# Tuning an antibody Fv against a DUF1488 protein

The target is a DUF1488 family protein from Rheinheimera.

Target sequence: MINGITLTAQEALQQFSLPQLIGRKCVVVAQAYGNGSVDMVFGEIADPAACEIDEEKTAALFVEYQANDDWHIVDLEADAPLVLLEETA

Starting Fv, numbered sequentially along each chain: VH: EVQLVESGGGLVQPGGSLRLSCVASGLTIGNFEMSWVRQAPGKGLEWVSAIGRRTDNTYYSDSVKGRFTISRDSSMNTLYLQMDSLRVEDTAVYFCARMVDRISSSRPGWSLYALYWGQGTLVTVSS VL: QSVVTQPPSVSAAPGQKVTISCSGGSFNIGGNTVSWYQQLPGTAPKLLIYDNNKRRSGIPDRFSGSKSGTSATLDITGLQTGDEADYYCGTRDDSSRSVVFGGGTKLTVL

Backbone model:
Amino acid sequence: MINGITLTAQEALQQFSLPQLIGRKCVVVAQAYGNGSVDMVFGEIADPAACEIDEEKTAALFVEYQANDDWHIVDLEADAPLVLLEETA
Amino acid sequence: EVQLVESGGGLVQPGGSLRLSCVASGLTIGNFEMSWVRQAPGKGLEWVSAIGRRTDNTYYSDSVKGRFTISRDSSMNTLYLQMDSLRVEDTAVYFCARMVDRISSSRPGWSLYALYWGQGTLVTVSS
Amino acid sequence: QSVVTQPPSVSAAPGQKVTISCSGGSFNIGGNTVSWYQQLPGTAPKLLIYDNNKRRSGIPDRFSGSKSGTSATLDITGLQTGDEADYYCGTRDDSSRSVVFGGGTKLTVL
Repeated sequence: MINGITLTAQEALQQFSLPQLIGRKCVVVAQAYGNGSVDMVFGEIADPAACEIDEEKTAALFVEYQANDDWHIVDLEADAPLVLLEETA
Repeated sequence: EVQLVESGGGLVQPGGSLRLSCVASGLTIGNFEMSWVRQAPGKGLEWVSAIGRRTDNTYYSDSVKGRFTISRDSSMNTLYLQMDSLRVEDTAVYFCARMVDRISSSRPGWSLYALYWGQGTLVTVSS
Repeated sequence: QSVVTQPPSVSAAPGQKVTISCSGGSFNIGGNTVSWYQQLPGTAPKLLIYDNNKRRSGIPDRFSGSKSGTSATLDITGLQTGDEADYYCGTRDDSSRSVVFGGGTKLTVL
């Protein structure tokens, strides 16, 4: 089992400063299917300056993950759940 | 302010070559997926090629695959399109675009769209 | 011809509403979000709407987008002569992993 703290994106921003969050490993829902199943991905909290549209914040947090050598961004709304993982050496 | 400025268009004969440039300001070109989109005179928009963020993975429409090469130079903050074996049907205005490629935890599916556009450069392929 | 279709033209008088449709399939509009672009004569396209219904900063609320199934619409209310332009929808095409644009719609304000 992966150890971490389960919270919403809004709760994460209430408990941590943004500099403390950027680069943190996490697990998030990347896509939901109509049959109730979801894709879960391991990613990192991204710097929102690289993710914003016209300096307008489009989500509460952004998570960057890599699949098949491409980088992708997942938008997390304020109430979206994530698991902040414990850092291991 | 974000600006994308294309150059390198012109008149060329079929079978010839051109290299288009797109100089970016107000963004770091390597941090984003970038695309070329073209528009033939009196016609609609057609995606041509893209280069992925951070990895330089490249993608091409079937109509240009094998003839065009997208690249970028991060030190010059410039995107390129090398166009070889040009055909009359490649005649178009070519736009450089900064793309958004995202998914969301709150809805299914991908978002892929062109956020910032240059003003375009005209390529005319004619005898 | 694009796999995503739009009516070639629409028209209405100033102050009226127009609806521009965008039709595709399960592996483009049906599975992915839709964006809308305005292209004024002689200019580059400009993004208006992204993620189906979100207006870009600075776009007035008389422009609105929606998506249902494999179709999307752009509604423009309070039509102005300055809205006369070509309008394109765009979405991700799953097979090419790239953007596919609709064929475009010329809006004439009479």

Every structure and binding verdict here comes from computation, not experiment.

## 1. Heavy R53Q and R54I

Do you think these CDR-H2 substitutions push predicted affinity up or down?

Result: Down. In the starting design, both arginines form salt bridges with target Glu64, and Arg54 also lies against target Trp71. The mutant cannot be placed on the target with confidence. Removing both positive charges beside an acidic residue is a likely cause, though their separate effects are unknown.

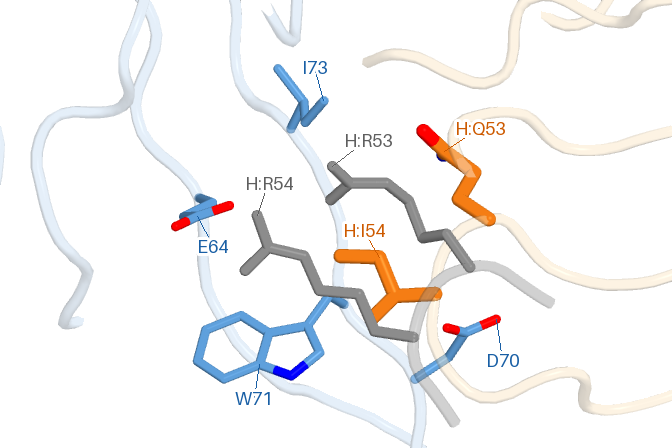
Heavy R53Q and R54I near target Glu64, Asp70, Trp71 and Ile73, with old side chains gray, new ones orange and target residues blue. Throughout, dashed lines are the polar contacts of just the one model drawn; only those that persist from model to model count as bonds in the text.

## 2. Heavy N57Y and Y116R

Does this pair disrupt modelled association with the target?

Result: No, association is about the same. In CDR-H2, Tyr57 rests against target Asp69 and Asp70, replacing the asparagine's hydrogen bond to the Asp69 backbone. In CDR-H3, Arg116 turns a hydrogen bond with target Asp54 into a salt bridge. The changes may offset each other, and neither is kept.

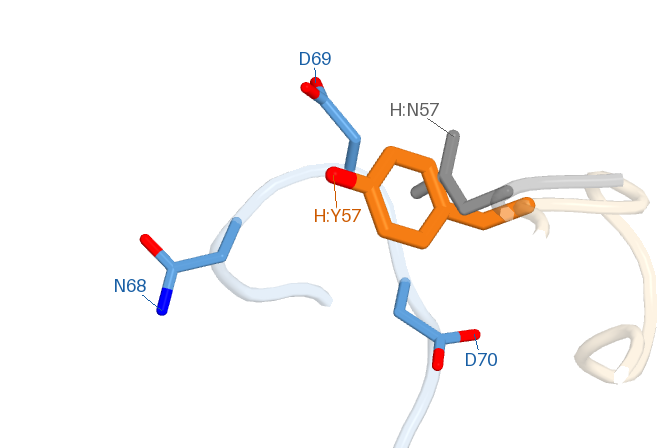
Heavy N57Y near target Asn68, Asp69 and Asp70.

## 3. Heavy F32Y

Would this CDR-H1 substitution be expected to mature affinity?

Result: No, predicted affinity stays flat. Either ring sits against target Ala50, and the added hydroxyl finds no partner. Phe32 remains.

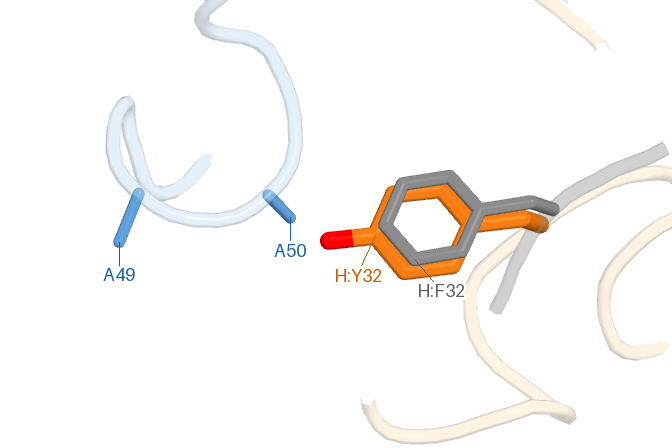
Heavy F32Y near target Ala49 and Ala50.

## 4. Heavy Y59T

Is this CDR-H2 mutant a gain, a loss or neutral for predicted binding?

Result: Neutral. Tyr59 hydrogen-bonds to target Asp70, whereas the shorter threonine makes no lasting contact. Heavy Asn57 also loses its bond to the target Asp69 backbone. Both bonds seem dispensable here, but the starting design remains the current lead.

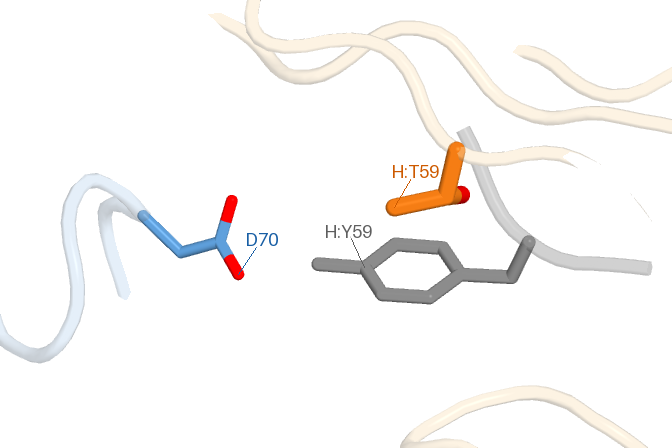
Heavy Y59T near target Asp70.

## 5. Heavy T55S and S105M

Would this mutant be expected to bind any differently from the current lead?

Result: Yes, far more strongly in the model. In CDR-H2, Thr55 only grazes target residues 69 to 71, while Ser55 hydrogen-bonds to Asp70. In CDR-H3, Met105 keeps the serine's contact with target Val29, reaches Pro81, and trades backbone bonding with Asp75 for Ala30. Heavy Ser104 and Arg107 now engage target Asp75.

Methionine's long, nonpolar side chain plausibly suits the valine and proline, but neither substitution is tested alone. Both are carried forward.

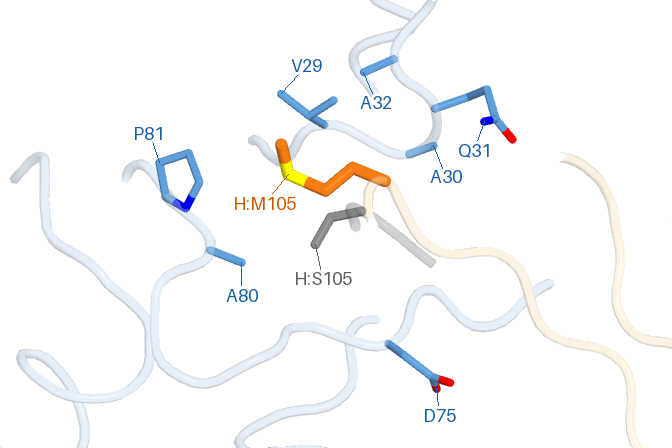
Heavy S105M near target Val29, Ala30, Asp75 and Pro81.

## 6. Heavy N57W and I103T

Which way would you expect these substitutions to move affinity?

Result: Down, by prediction. Trp57 still touches target Asp69 but lacks the asparagine's bonds to the Asn68 and Asp69 backbone. In CDR-H3, Thr103 keeps its backbone pairing with target Ile73 and Asp75. It gains a hydrogen bond to Ala30 but gives up isoleucine's packing against Ala30, Gln31 and Val74. Either loss could be responsible, and the pair is dropped.

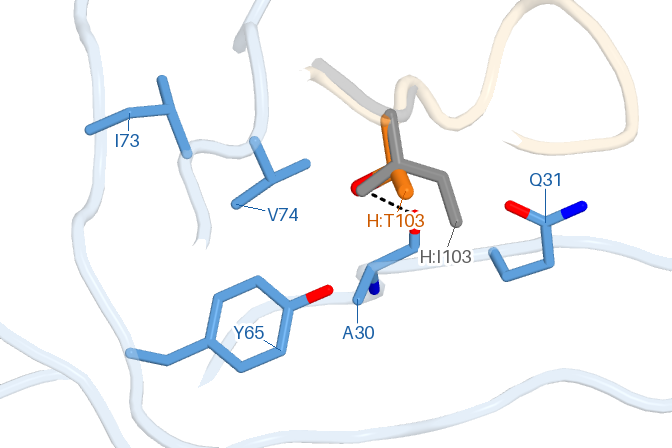
Heavy I103T near target Ala30, Gln31, Tyr65, Ile73 and Val74.

## 7. Heavy G109N

Does this CDR-H3 substitution disrupt predicted association?

Result: Yes, severely. Gly109 just brushes target Gln31, and with asparagine there the model finds no reliable binding arrangement. So light a contact does not explain the drop. The loop may need glycine's small size or backbone flexibility, and Gly109 stays.

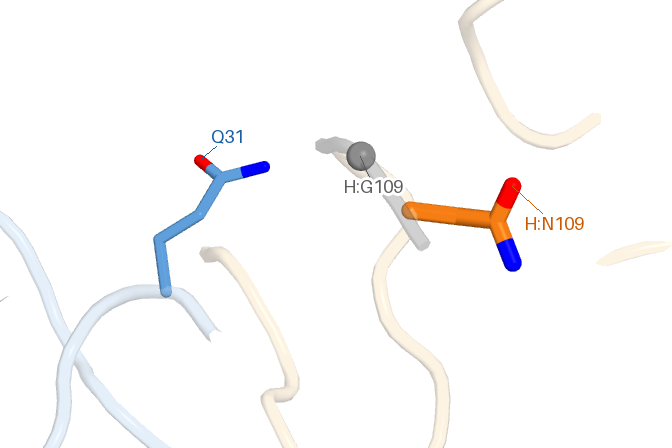
Heavy G109N near target Gln31.

## 8. Heavy R53V

Would you consider this an affinity-maturing substitution?

Result: No, it sharply erodes predicted affinity. In the current lead, Arg53 pairs with target Glu64 and lies along Trp71 and Ile73. Valine has neither the charge nor the reach, and the mutant's placement becomes uncertain. Together with the first mutant, this suggests that Arg53 is an anchor, and it is retained.

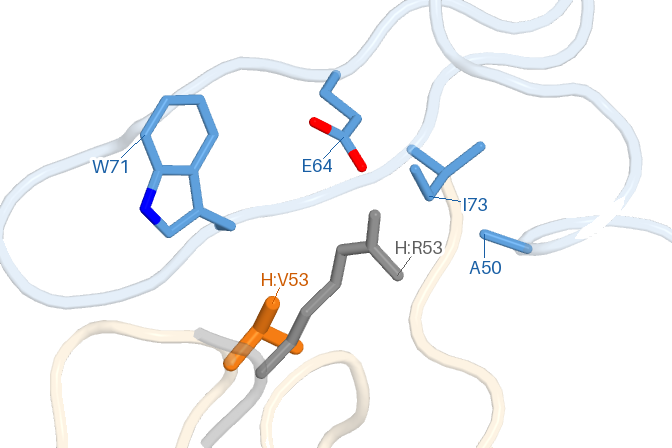
Heavy R53V near target Glu64, Trp71 and Ile73.

## 9. Heavy I103V

How would you label this mutant's predicted binding: gain, loss or neutral?

Result: Neutral. Valine, one carbon smaller, loses the contact with target Gln31. It preserves the packing on Ala30 and Val74 and the backbone bonds to Ile73 and Asp75, which is apparently enough. The current lead is unchanged.

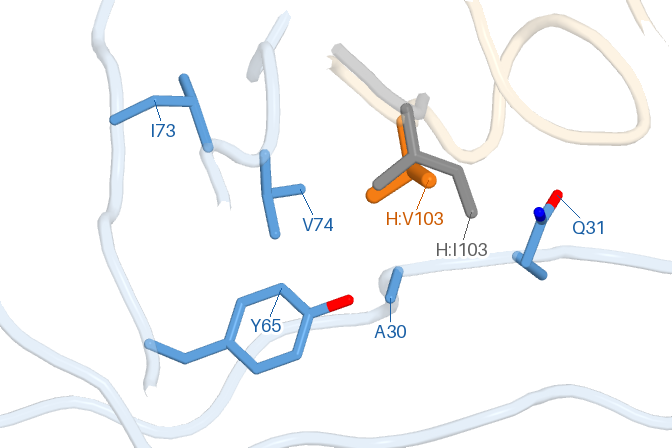
Heavy I103V near target Ala30, Gln31, Ile73 and Val74.

## 10. Heavy I103Q

Would glutamine here leave modelled binding any different from the current lead's?

Result: Yes, stronger. Gln103 gives up target Val74 but keeps the backbone pairing and the contacts with Ala30 and Gln31. It also packs against and hydrogen-bonds to target Tyr65. Elsewhere, heavy Asn57 and light Arg97 pick up target Asp70.

Polarity with reach may be what counts, since the short threonine, tried alongside N57W, makes no bond to Tyr65. I103Q joins the current lead.

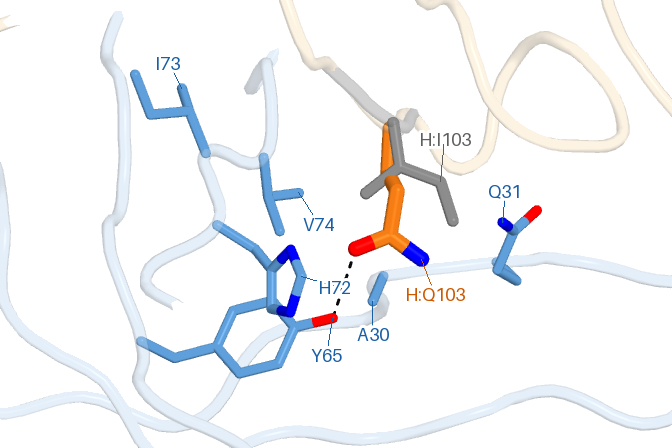
Heavy I103Q near target Ala30, Gln31, Tyr65 and Val74.

## 11. Heavy G30D

In your view, does this CDR-H1 substitution push predicted affinity up or down?

Result: Up. Neither glycine nor aspartate holds a steady contact with the target, so the effect seems indirect. Heavy Thr28 gains hydrogen bonds to target Glu52, and heavy Asn31 gains one to the Ala50 backbone, while heavy Arg102 lets go of target Cys51 and Thr58. Aspartate may settle the loop into a more useful shape. It is carried forward.

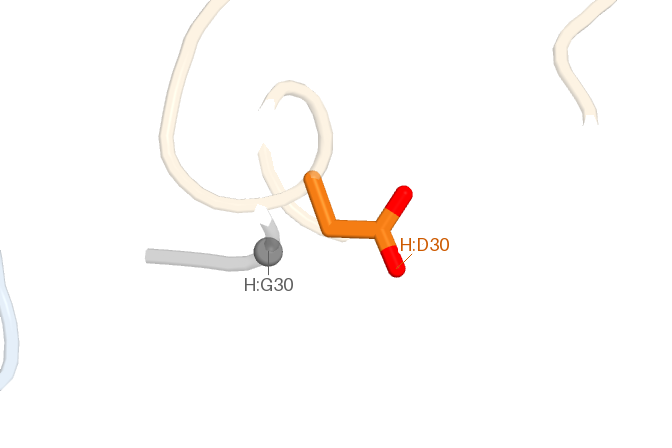
Heavy G30D, with no target residue close enough to draw.

## 12. Heavy Y59H and S104G

Is computed association disrupted in this mutant?

Result: No, it is essentially unaffected, although the Fv shifts on the target. His59 preserves tyrosine's hydrogen bond to target Asp70. In CDR-H3, Gly104 exchanges serine's bond to target Glu77 for a backbone bond with Ala30. The new CDR-H1 hydrogen bonds disappear, perhaps offset by a salt bridge from heavy Arg54 to target Glu44. Neither substitution is adopted.

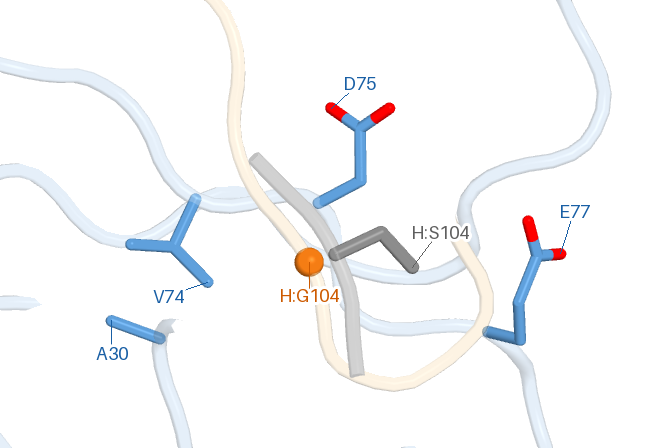
Heavy S104G near target Ala30, Asp75 and Glu77.

## 13. Heavy N31D

Would this CDR-H1 substitution count as affinity maturation in the model?

Result: No, it erodes predicted affinity. Asn31 hydrogen-bonds to target Glu52 and the Ala50 backbone, whereas Asp31 keeps no stable contact. Heavy Thr28 and Phe32 lose Glu52 too. Aspartate lacks the amide's hydrogen-bond donor and probably repels the glutamate, so Asn31 looks the better fit and stays.

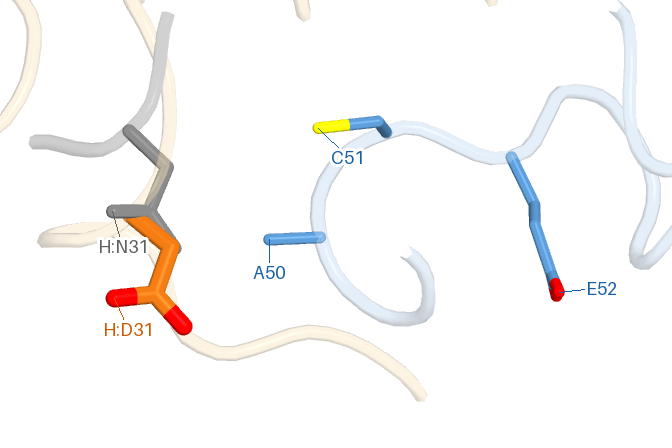
Heavy N31D near target Ala50, Cys51 and Glu52.

## 14. Heavy G52R

Would you call this CDR-H2 mutant a predicted gain, a loss or neutral?

Result: Loss. Gly52 scarcely meets target Asp70, while arginine packs against it and forms a salt bridge. However, heavy Thr28 and Asn31 lose their bonds to target Glu52 and Ala50. The bulky side chain may nudge the Fv out of position, though the twelfth mutant sheds those same bonds without penalty. Gly52 is kept.

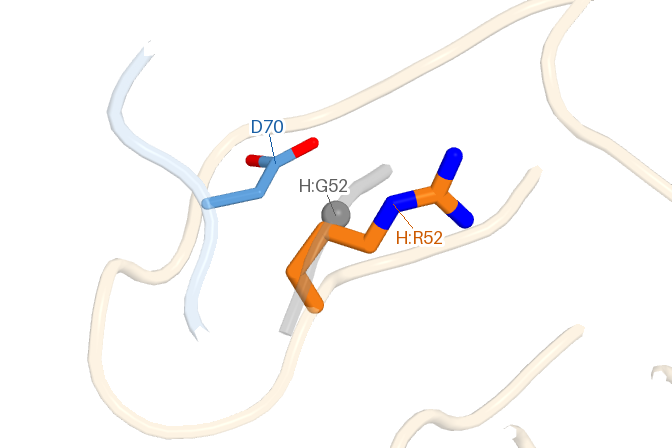
Heavy G52R near target Asp70.

## 15. Heavy N57H

Would this mutant be predicted to bind any differently from the current lead?

Result: Yes, more weakly. Histidine retains the hydrogen bond to target Asp70 and touches Asp69, but loses asparagine's bond to the Asn68 backbone. The CDR-H1 bonds to target Glu52 and Ala50 go as well. No ring tried here brings a gain, perhaps because a compact amide better fits this target loop. Asn57 stays.

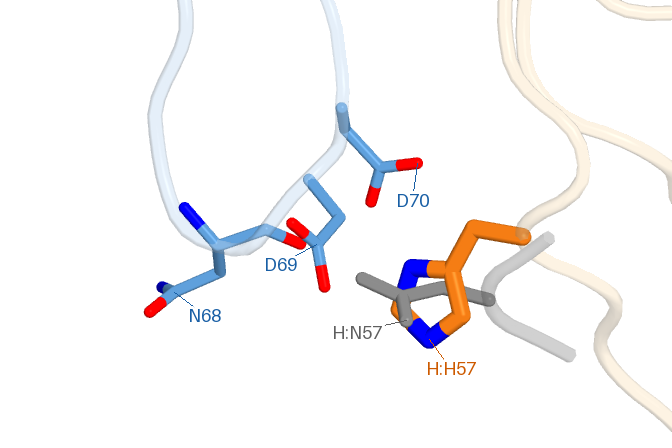
Heavy N57H near target Asn68, Asp69 and Asp70.

## What this target wants

The best design is the eleventh mutant, carrying heavy G30D, T55S, I103Q and S105M. It is predicted to bind far better than the starting Fv, with a confidently modelled interface.

Final sequence: VH: EVQLVESGGGLVQPGGSLRLSCVASGLTIDNFEMSWVRQAPGKGLEWVSAIGRRSDNTYYSDSVKGRFTISRDSSMNTLYLQMDSLRVEDTAVYFCARMVDRQSMSRPGWSLYALYWGQGTLVTVSS VL: QSVVTQPPSVSAAPGQKVTISCSGGSFNIGGNTVSWYQQLPGTAPKLLIYDNNKRRSGIPDRFSGSKSGTSATLDITGLQTGDEADYYCGTRDDSSRSVVFGGGTKLTVL

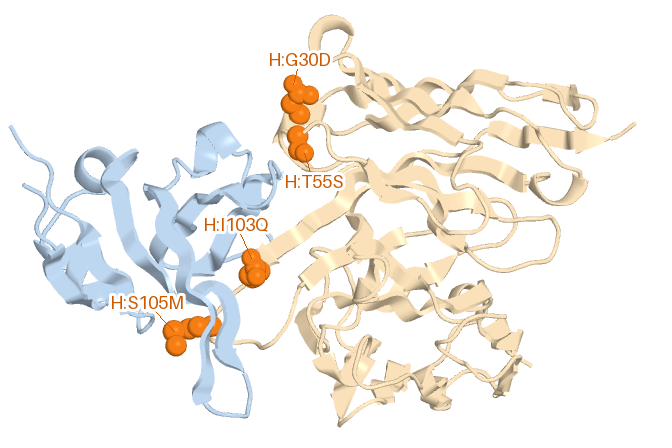
The final complex, with the target pale blue, the binder pale orange and side chains that differ from the start as orange spheres.

The predictions favor a heavy chain that meets this acidic surface with well-placed arginines and hydrogen-bond donors. In CDR-H2, that means Arg53 and Arg54 at target Glu64 and Trp71, with the small, polar Ser55 and Asn57 at Asp70. Heavy position 59 is more forgiving.

In CDR-H3, they favor backbone pairing with target Ile73 and Asp75, and a long, polar Gln103 that reaches Tyr65. Heavy Arg102 forms a salt bridge with target Asp75, and the nonpolar Met105, supported only jointly with Ser55, covers Val29, Ala80 and Pro81. In CDR-H1, they favor Asp30 for its apparently indirect effect, with Thr28 and Asn31 bonding to target Glu52.

The predictions argue against removing heavy Arg53, putting an acid at heavy 31 or histidine at heavy 57, and enlarging heavy Gly52 or Gly109. Even on an acidic target, an extra salt bridge does not by itself make a better predicted binder.